# Side-chain substitutions in a minibinder against an actinomycete protein

The target is a protein often found in actinomycetes, where its gene clusters with those for signal peptidase, RNase HII or both. The sequence used here may be a single domain of it.

Target sequence: MSAEDLENYETDMELQLYREYRDVVGLFTYVVETERRFYLANHVDLQARSADGEVYFDLTLQDAWVWDVYRSARFVKNVRVITFKDVNVEELAKSDDLELLKASDLGNDLGN

The site is largely helical, with some strand and loop residues, and mixes charged and hydrophobic side chains. The binder has 73 residues and meets the site with two helices.

Starting binder sequence: SREEKKKIYEKIFMILDEQIDELFEMIEELNKEIAETDDPEEIKEKRKIKKQAINQIRINLQIMAAIRKALNQ

Computed backbone of the complex, before any changes:
């Protein structure tokens, strides 16, 4: 497999990831970023813990989706992450409002 | 006003989302053209355009994610 063929394969995998993300992001309440991965999730438990004088984070996600180009099954029932790095958790805007806008006839919105 | 700004963000979101549909259609057409041609230089140029379109989908998704965050405030 040439370097060009590998690049084209990876680009097609990215396209599949972007399509799936677009289709599913509205199903989730939270975005979670760790050093290595980006997740969508409906339940997040983040605990700061201490071991041997060092602080680490114990993250549990339930009903999750993982941003991973090479992963064939991205919906994950449970995820546990133990890390010494920061974890970012943000709540997403309610997707139902945005989906209702897509259902409306947006062709009339320029008349305002 | 805050309500006018919210309405503008929602409109921009919908435009970006519609552009993603158009980009998917362009990529599908490029895939067909690549499969139908034997010219290596033409294939290379079409794959470059395809990569640019996929990158634009990523950019649109990033902007849409930022709009989702802004609308939650």

All structures and effects on binding described here are computed predictions, not laboratory measurements. Each variant makes one substitution in the current lead, the best design so far, and is compared with it. The starting design is the first lead.

## 1. Arg47 to glutamate

With glutamate in place of the binder's Arg47, the binder is predicted to hold the target far less firmly. Arg47, on the second helix, lies against the target's Asn8, whereas the variant has no reliable bound position. The target's Glu4 and Asp5 are nearby, so reversing the charge probably brings repulsion. Arginine stays.

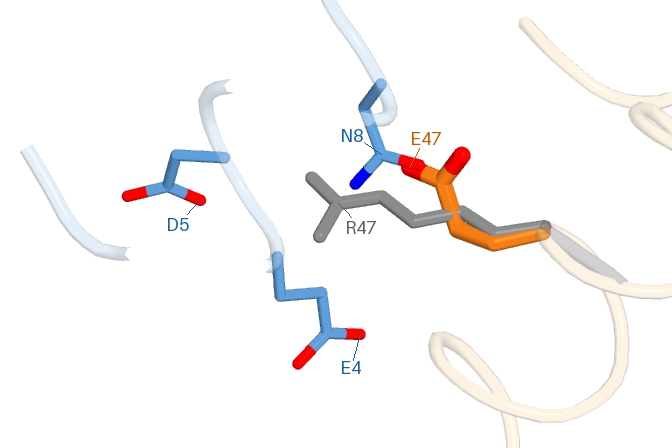
Glutamate in place of Arg47, overlaid on the earlier pose near the target's Glu4, Asp5 and Asn8, with the old side chain gray, the new one orange and target residues blue. Only one of the repeated predictions is pictured each time, with dashes for its possible hydrogen bonds; some don't hold up in repeat predictions, and the text doesn't count them.

## 2. Phe24 to leucine

The modelled interface is much less stable with leucine in place of Phe24. On the binder's first helix, the phenylalanine rests against the target's Leu15, Arg19 and Arg22. With leucine, the placement of the binder becomes uncertain. A broad aromatic ring can cover both a leucine and the long stems of arginines, which a smaller, branched side chain may fail to do. Phe24 is retained.

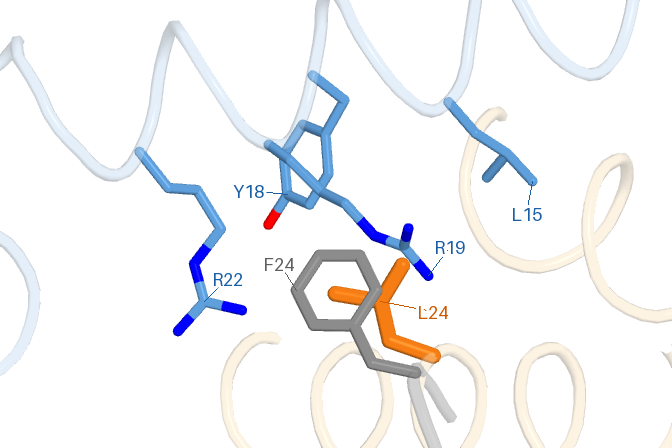
Leucine in place of Phe24, with the target's Leu15, Tyr18, Arg19 and Arg22.

## 3. Ile54 to tyrosine

With tyrosine in place of Ile54, predicted binding falls sharply. The isoleucine projects from the binder's second helix toward the target's Thr11, Leu15 and Tyr18. No dependable arrangement of the complex emerges for tyrosine, whose long, rigid ring is probably too large for this space. The lead is unchanged.

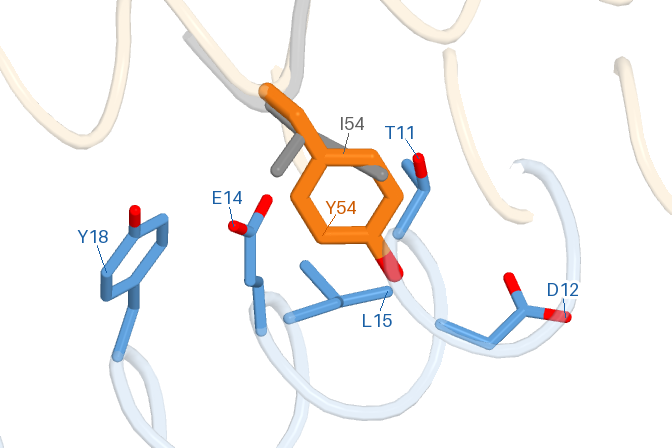
Tyrosine in place of Ile54, overlaid on the earlier pose among the target's Thr11, Asp12, Glu14, Leu15 and Tyr18.

## 4. Phe13 to valine

According to the prediction, valine in place of Phe13 makes the binder worse at holding the target. Phe13 reaches from the first helix to the target's Leu98, while valine keeps no consistent contact with the target. The shorter side chain apparently cannot span the gap, leaving a hydrophobic surface less covered. The substitution is dropped.

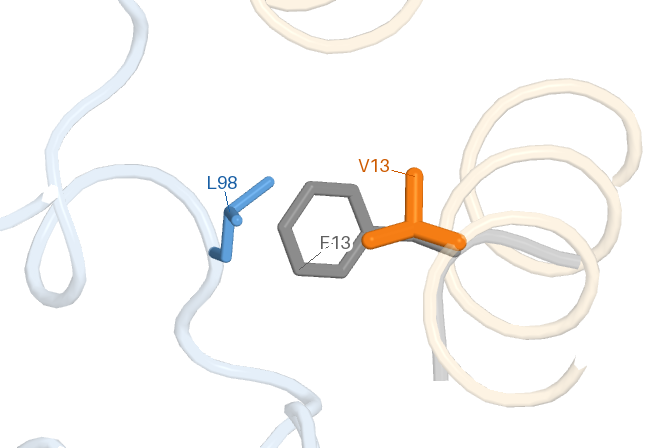
Valine in place of Phe13, with the target's Leu98.

## 5. Leu61 to phenylalanine

If phenylalanine goes in place of Leu61, the current lead is expected to remain by far the better binder. Leu61, on the second helix, nestles against the target's Tyr18, Tyr21 and Arg22. The variant cannot be placed on the target with confidence. Both side chains are hydrophobic, so the bulk and flat shape of the ring are the likely difficulty. Leucine stays.

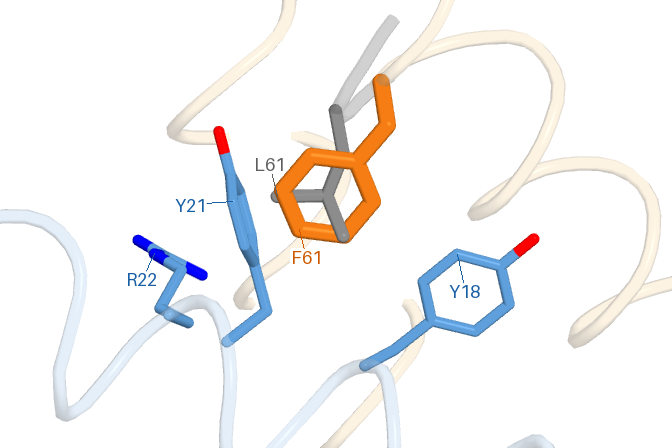
Phenylalanine in place of Leu61, with the target's Tyr18, Tyr21 and Arg22.

## 6. Ile54 to valine

With valine in place of Ile54, the binder is predicted to grip the target much more firmly. Valine keeps the contacts with the target's Thr11, Leu15 and Tyr18 and also meets Glu14. Elsewhere on the binder's second helix, Arg47 gains a salt bridge to the target's Asp5, and Lys50 gains a hydrogen bond to Asn8 and contact with Thr11.

Removing a single methyl group may let this helix settle into a better position. Tight space would also account for the result with tyrosine. The Val54 variant becomes the current lead.

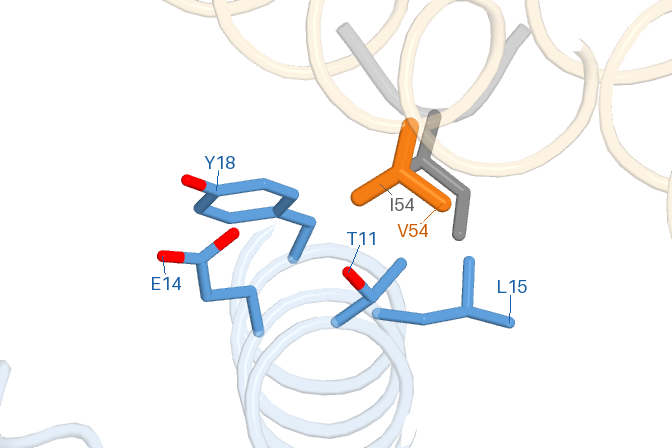
Valine in place of Ile54, with the target's Thr11, Glu14, Leu15 and Tyr18.

## 7. Lys50 to asparagine

The computed interface is far less stable with asparagine in place of Lys50. The binder's lysine hydrogen-bonds to the target's Asn8, lies along Thr11 and forms a salt bridge with Asp12. Asparagine only grazes Thr11. The binder also shifts, and its Arg47 loses the salt bridge to Asp5. This acidic stretch seems to call for length and positive charge, and asparagine has neither. Lys50 is kept.

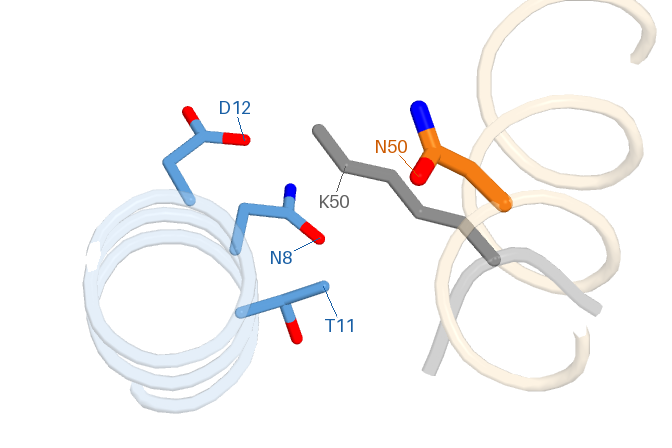
Asparagine in place of Lys50, with the target's Asn8, Thr11 and Asp12.

## 8. Ala65 to leucine

With leucine in place of Ala65, predicted binding rises. The alanine, on the binder's second helix, makes only marginal contact with the target's Tyr21. Leucine extends to Phe38 and Leu92 on the target's strands, and plausibly fills a hydrophobic space that alanine leaves open.

Elsewhere, the binder's Glu10 picks up contact with the target's Leu101, Asp17 a salt bridge with Lys102, and Arg68 contact with Leu98, while Val54 loses touch with Glu14. This variant, carrying Val54 and Leu65, becomes the current lead.

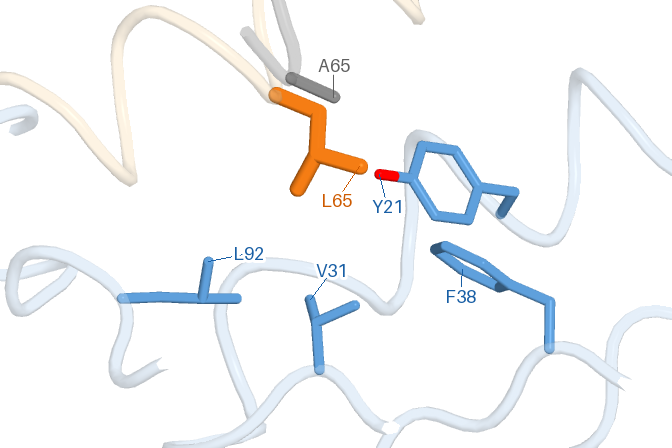
Leucine in place of Ala65, with the target's Tyr21, Val31, Phe38 and Leu92.

## 9. Arg68 to methionine

According to the prediction, methionine in place of Arg68 leaves the binder about as good at holding the target. At this position late in the second helix, both residues lie against the target's Val25, Leu92 and Leu98 and make a backbone-to-backbone hydrogen bond with Ala93. Arginine therefore seems to contribute through its nonpolar stem, which methionine can imitate, more than through its charge. The lead keeps Arg68.

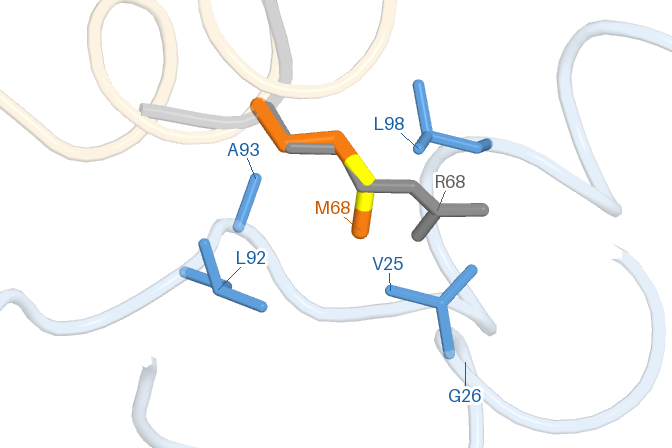
Methionine in place of Arg68, with the target's Val25, Gly26, Leu92, Ala93 and Leu98.

## 10. Asp17 to asparagine

With asparagine in place of Asp17, the variant is expected roughly to match the current lead as a binder. Asp17, on the first helix, forms salt bridges with the target's Arg22 and Lys102, plus a backbone hydrogen bond to Arg22. Asparagine keeps the backbone bond and trades the salt bridges for a hydrogen bond to Arg22.

The binder's Glu10 and Met14 also lose contact with the target's Leu101 and Lys102, respectively. The contacts do not explain why these losses cost so little, although the bonding to Arg22 may suffice. Aspartate stays.

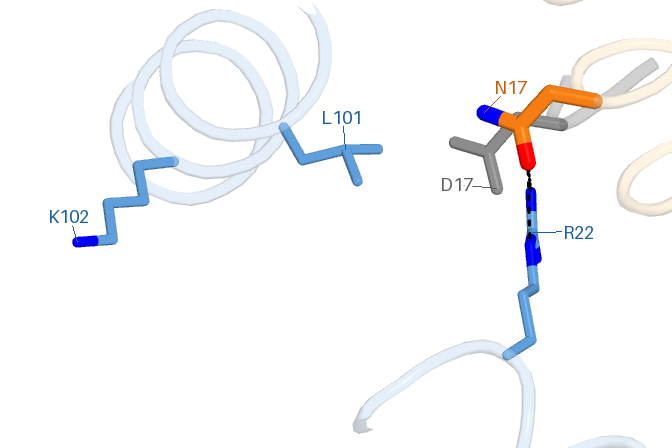
Asparagine in place of Asp17, with the target's Arg22, Leu101 and Lys102.

## 11. Lys44 to threonine

With threonine in place of Lys44, the modelled binder holds the target about as firmly. Lys44, on the binder's second helix, only brushes the target's Glu4, and threonine forms a hydrogen bond to it. Such a bond at the edge of an interface probably competes with water and yields little. The substitution is not carried forward.

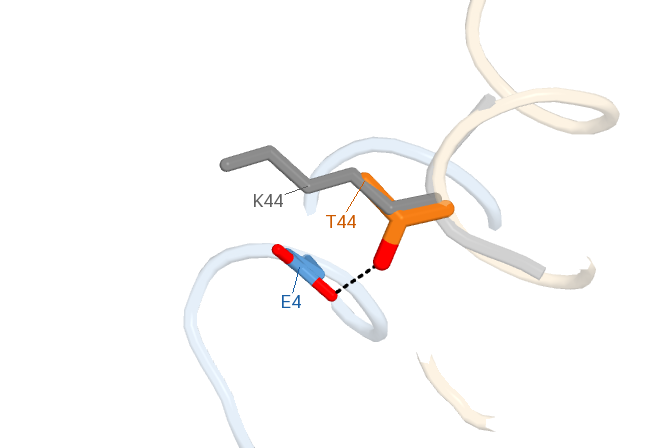
Threonine in place of Lys44, with the target's Glu4.

## 12. Ile57 to lysine

The interface is predicted to be much less stable with lysine in place of Ile57. The isoleucine, on the binder's second helix, sits against the target's Tyr18, and the lysine variant has no well-defined binding position. Lysine likely removes a compact hydrophobic partner for the ring and puts a charge where water has poor access. Ile57 remains.

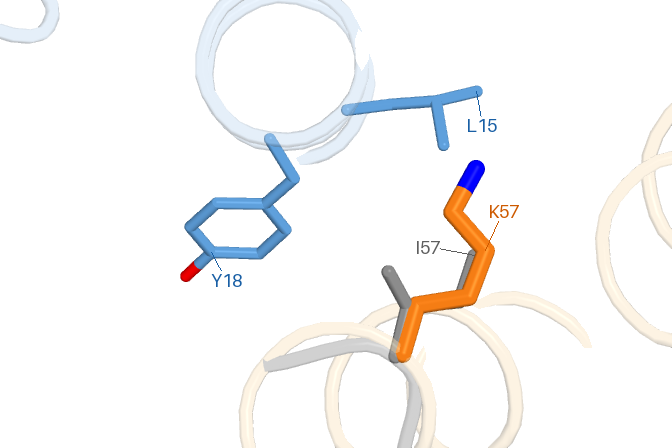
Lysine in place of Ile57, overlaid on the earlier pose beside the target's Leu15 and Tyr18.

## 13. Lys44 to glutamate

With glutamate in place of Lys44, computed binding stays about level. The lysine's faint contact with the target's Glu4 gives way to a close approach between like charges. This would ordinarily be unfavorable, but side chains at the rim may be free to move apart and be screened by water. The lead is unchanged.

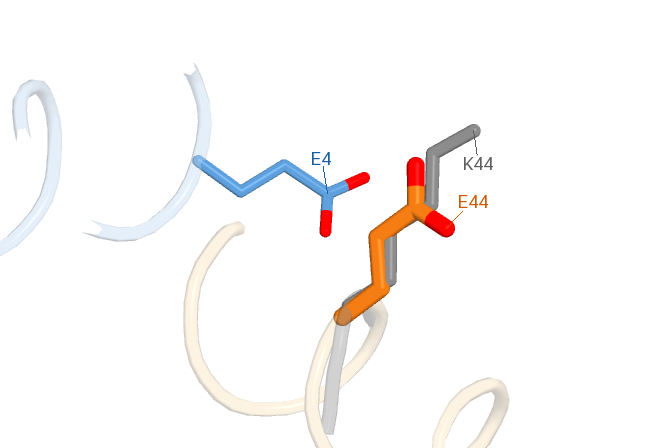
Glutamate in place of Lys44, with the target's Glu4.

## 14. Asp21 to phenylalanine

The prediction indicates that phenylalanine in place of Asp21 makes the binder far worse at holding the target. Asp21, on the first helix, forms a salt bridge with the target's Arg22, whereas phenylalanine finds no lasting partner. The binder shifts, its Met14 and Asp17 lose their interactions with the target's Lys102, and its Phe24 leaves Arg22.

New hydrogen bonds from the binder's Arg68 to the backbone of the target's Val25 and Ala93 do not compensate, nor does a salt bridge from Lys69 to the target's Glu33. Asp21 appears to anchor the first helix, although lost charge and added bulk cannot be separated here. It is retained.

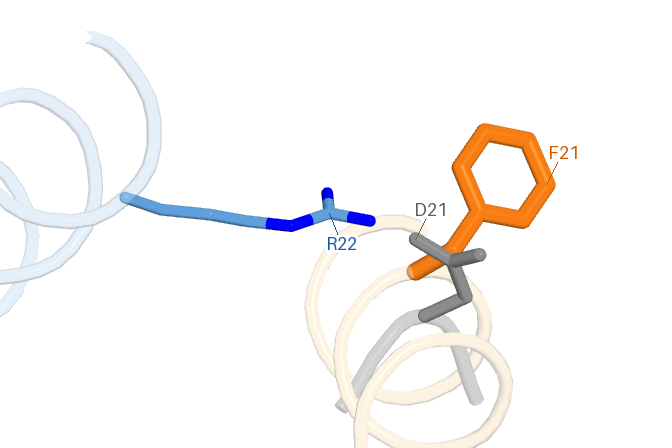
Phenylalanine in place of Asp21, with the target's Arg22.

## 15. Leu61 to glutamate

If glutamate goes in place of Leu61, the current lead is expected to stay well ahead as a binder. Glutamate still meets the target's Tyr18 and Tyr21 but loses leucine's contact with Arg22, despite their opposite charges. Burying a carboxylate among aromatic rings is probably costly. Together with the phenylalanine result, this suggests a need for both nonpolar character and moderate size. Leu61 is kept.

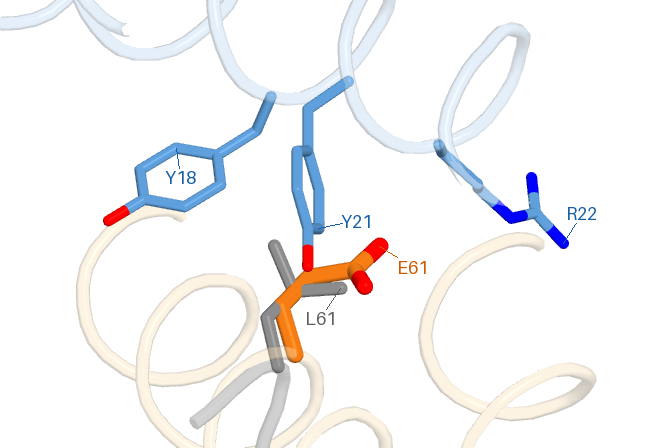
Glutamate in place of Leu61, with the target's Tyr18, Tyr21 and Arg22.

## 16. Leu71 to isoleucine

With isoleucine in place of Leu71, the binder is predicted to hold the target about as firmly. Near the end of the second helix, leucine skims the target's Ala93 and Leu98, while isoleucine rests more fully on Ala93. The binder's Asn72 gains a hydrogen bond to the backbone of the target's Leu92 but no longer lies against Glu91, and Met14 loses contact with the target's Lys102. These changes seem to offset each other, and leucine stays.

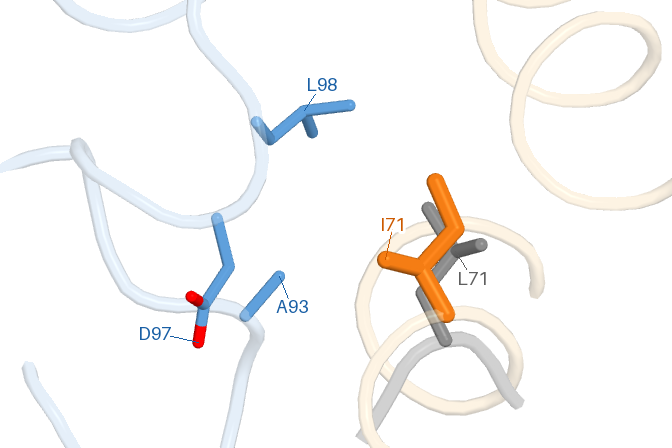
Isoleucine in place of Leu71, with the target's Ala93, Asp97 and Leu98.

## 17. Lys44 to asparagine

The modelled interface is about as stable as before with asparagine in place of Lys44. Like lysine, asparagine makes only glancing contact with the target's Glu4. Positive, negative and neutral polar residues all give similar results here, which suggests that this position contributes little. The lead retains Lys44.

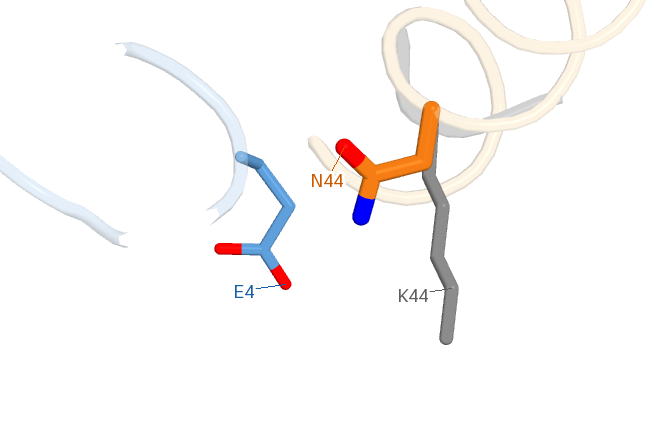
Asparagine in place of Lys44, with the target's Glu4.

## 18. Glu10 to glutamine

With glutamine in place of Glu10, predicted binding is essentially level. Both residues reach from the binder's first helix to the target's Leu101, and glutamine adds a hydrogen bond to the backbone of Asp97. The shared shape seems to matter more than the charge or the extra bond. The substitution is not adopted.

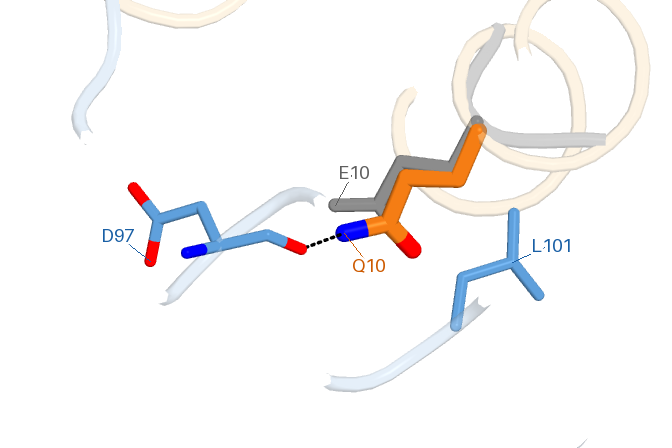
Glutamine in place of Glu10, with the target's Asp97 and Leu101.

## The final design

The best design is variant 8, with valine in place of Ile54 and leucine in place of Ala65. It is predicted to bind far better than the starting design, and its interface is modelled with confidence.

Final binder sequence: SREEKKKIYEKIFMILDEQIDELFEMIEELNKEIAETDDPEEIKEKRKIKKQAVNQIRINLQIMLAIRKALNQ

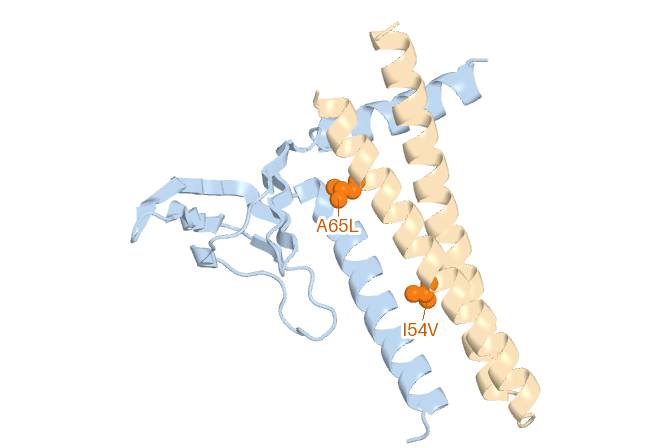
The final complex, with the target pale blue, the binder pale orange and the substituted side chains, Val54 and Leu65, as orange spheres.

## What the predictions favor for this target

Around the target's Leu15, Tyr18, Tyr21 and Arg22, the predictions favor hydrophobic side chains of closely matched size: the binder's Phe24, Val54, Ile57 and Leu61. Larger rings at 54 or 61, leucine at 24, and the charges tried at 57 and 61 are all strongly disfavored. Longer hydrophobic residues are preferred where there is a gap to cross, as from the binder's Leu65 to the target's Phe38 and Leu92, and from Phe13 to Leu98.

The predictions also favor complementary charges beside this core. The binder's Arg47 and Lys50 face the target's Asp5 and Asp12, and its Asp21 pairs with Arg22. Reversing the charge at 47, using a short neutral residue at 50 or adding a bulky ring at 21 lowers predicted binding sharply.

Binder positions 10, 17, 68 and 71 accept the replacements of similar shape or length that were tried, and position 44 accepts varied polar residues. Extra hydrogen bonds at the rim bring no clear predicted gain. The modelled improvements come from fitting nonpolar side chains to the available space while keeping the central salt bridges.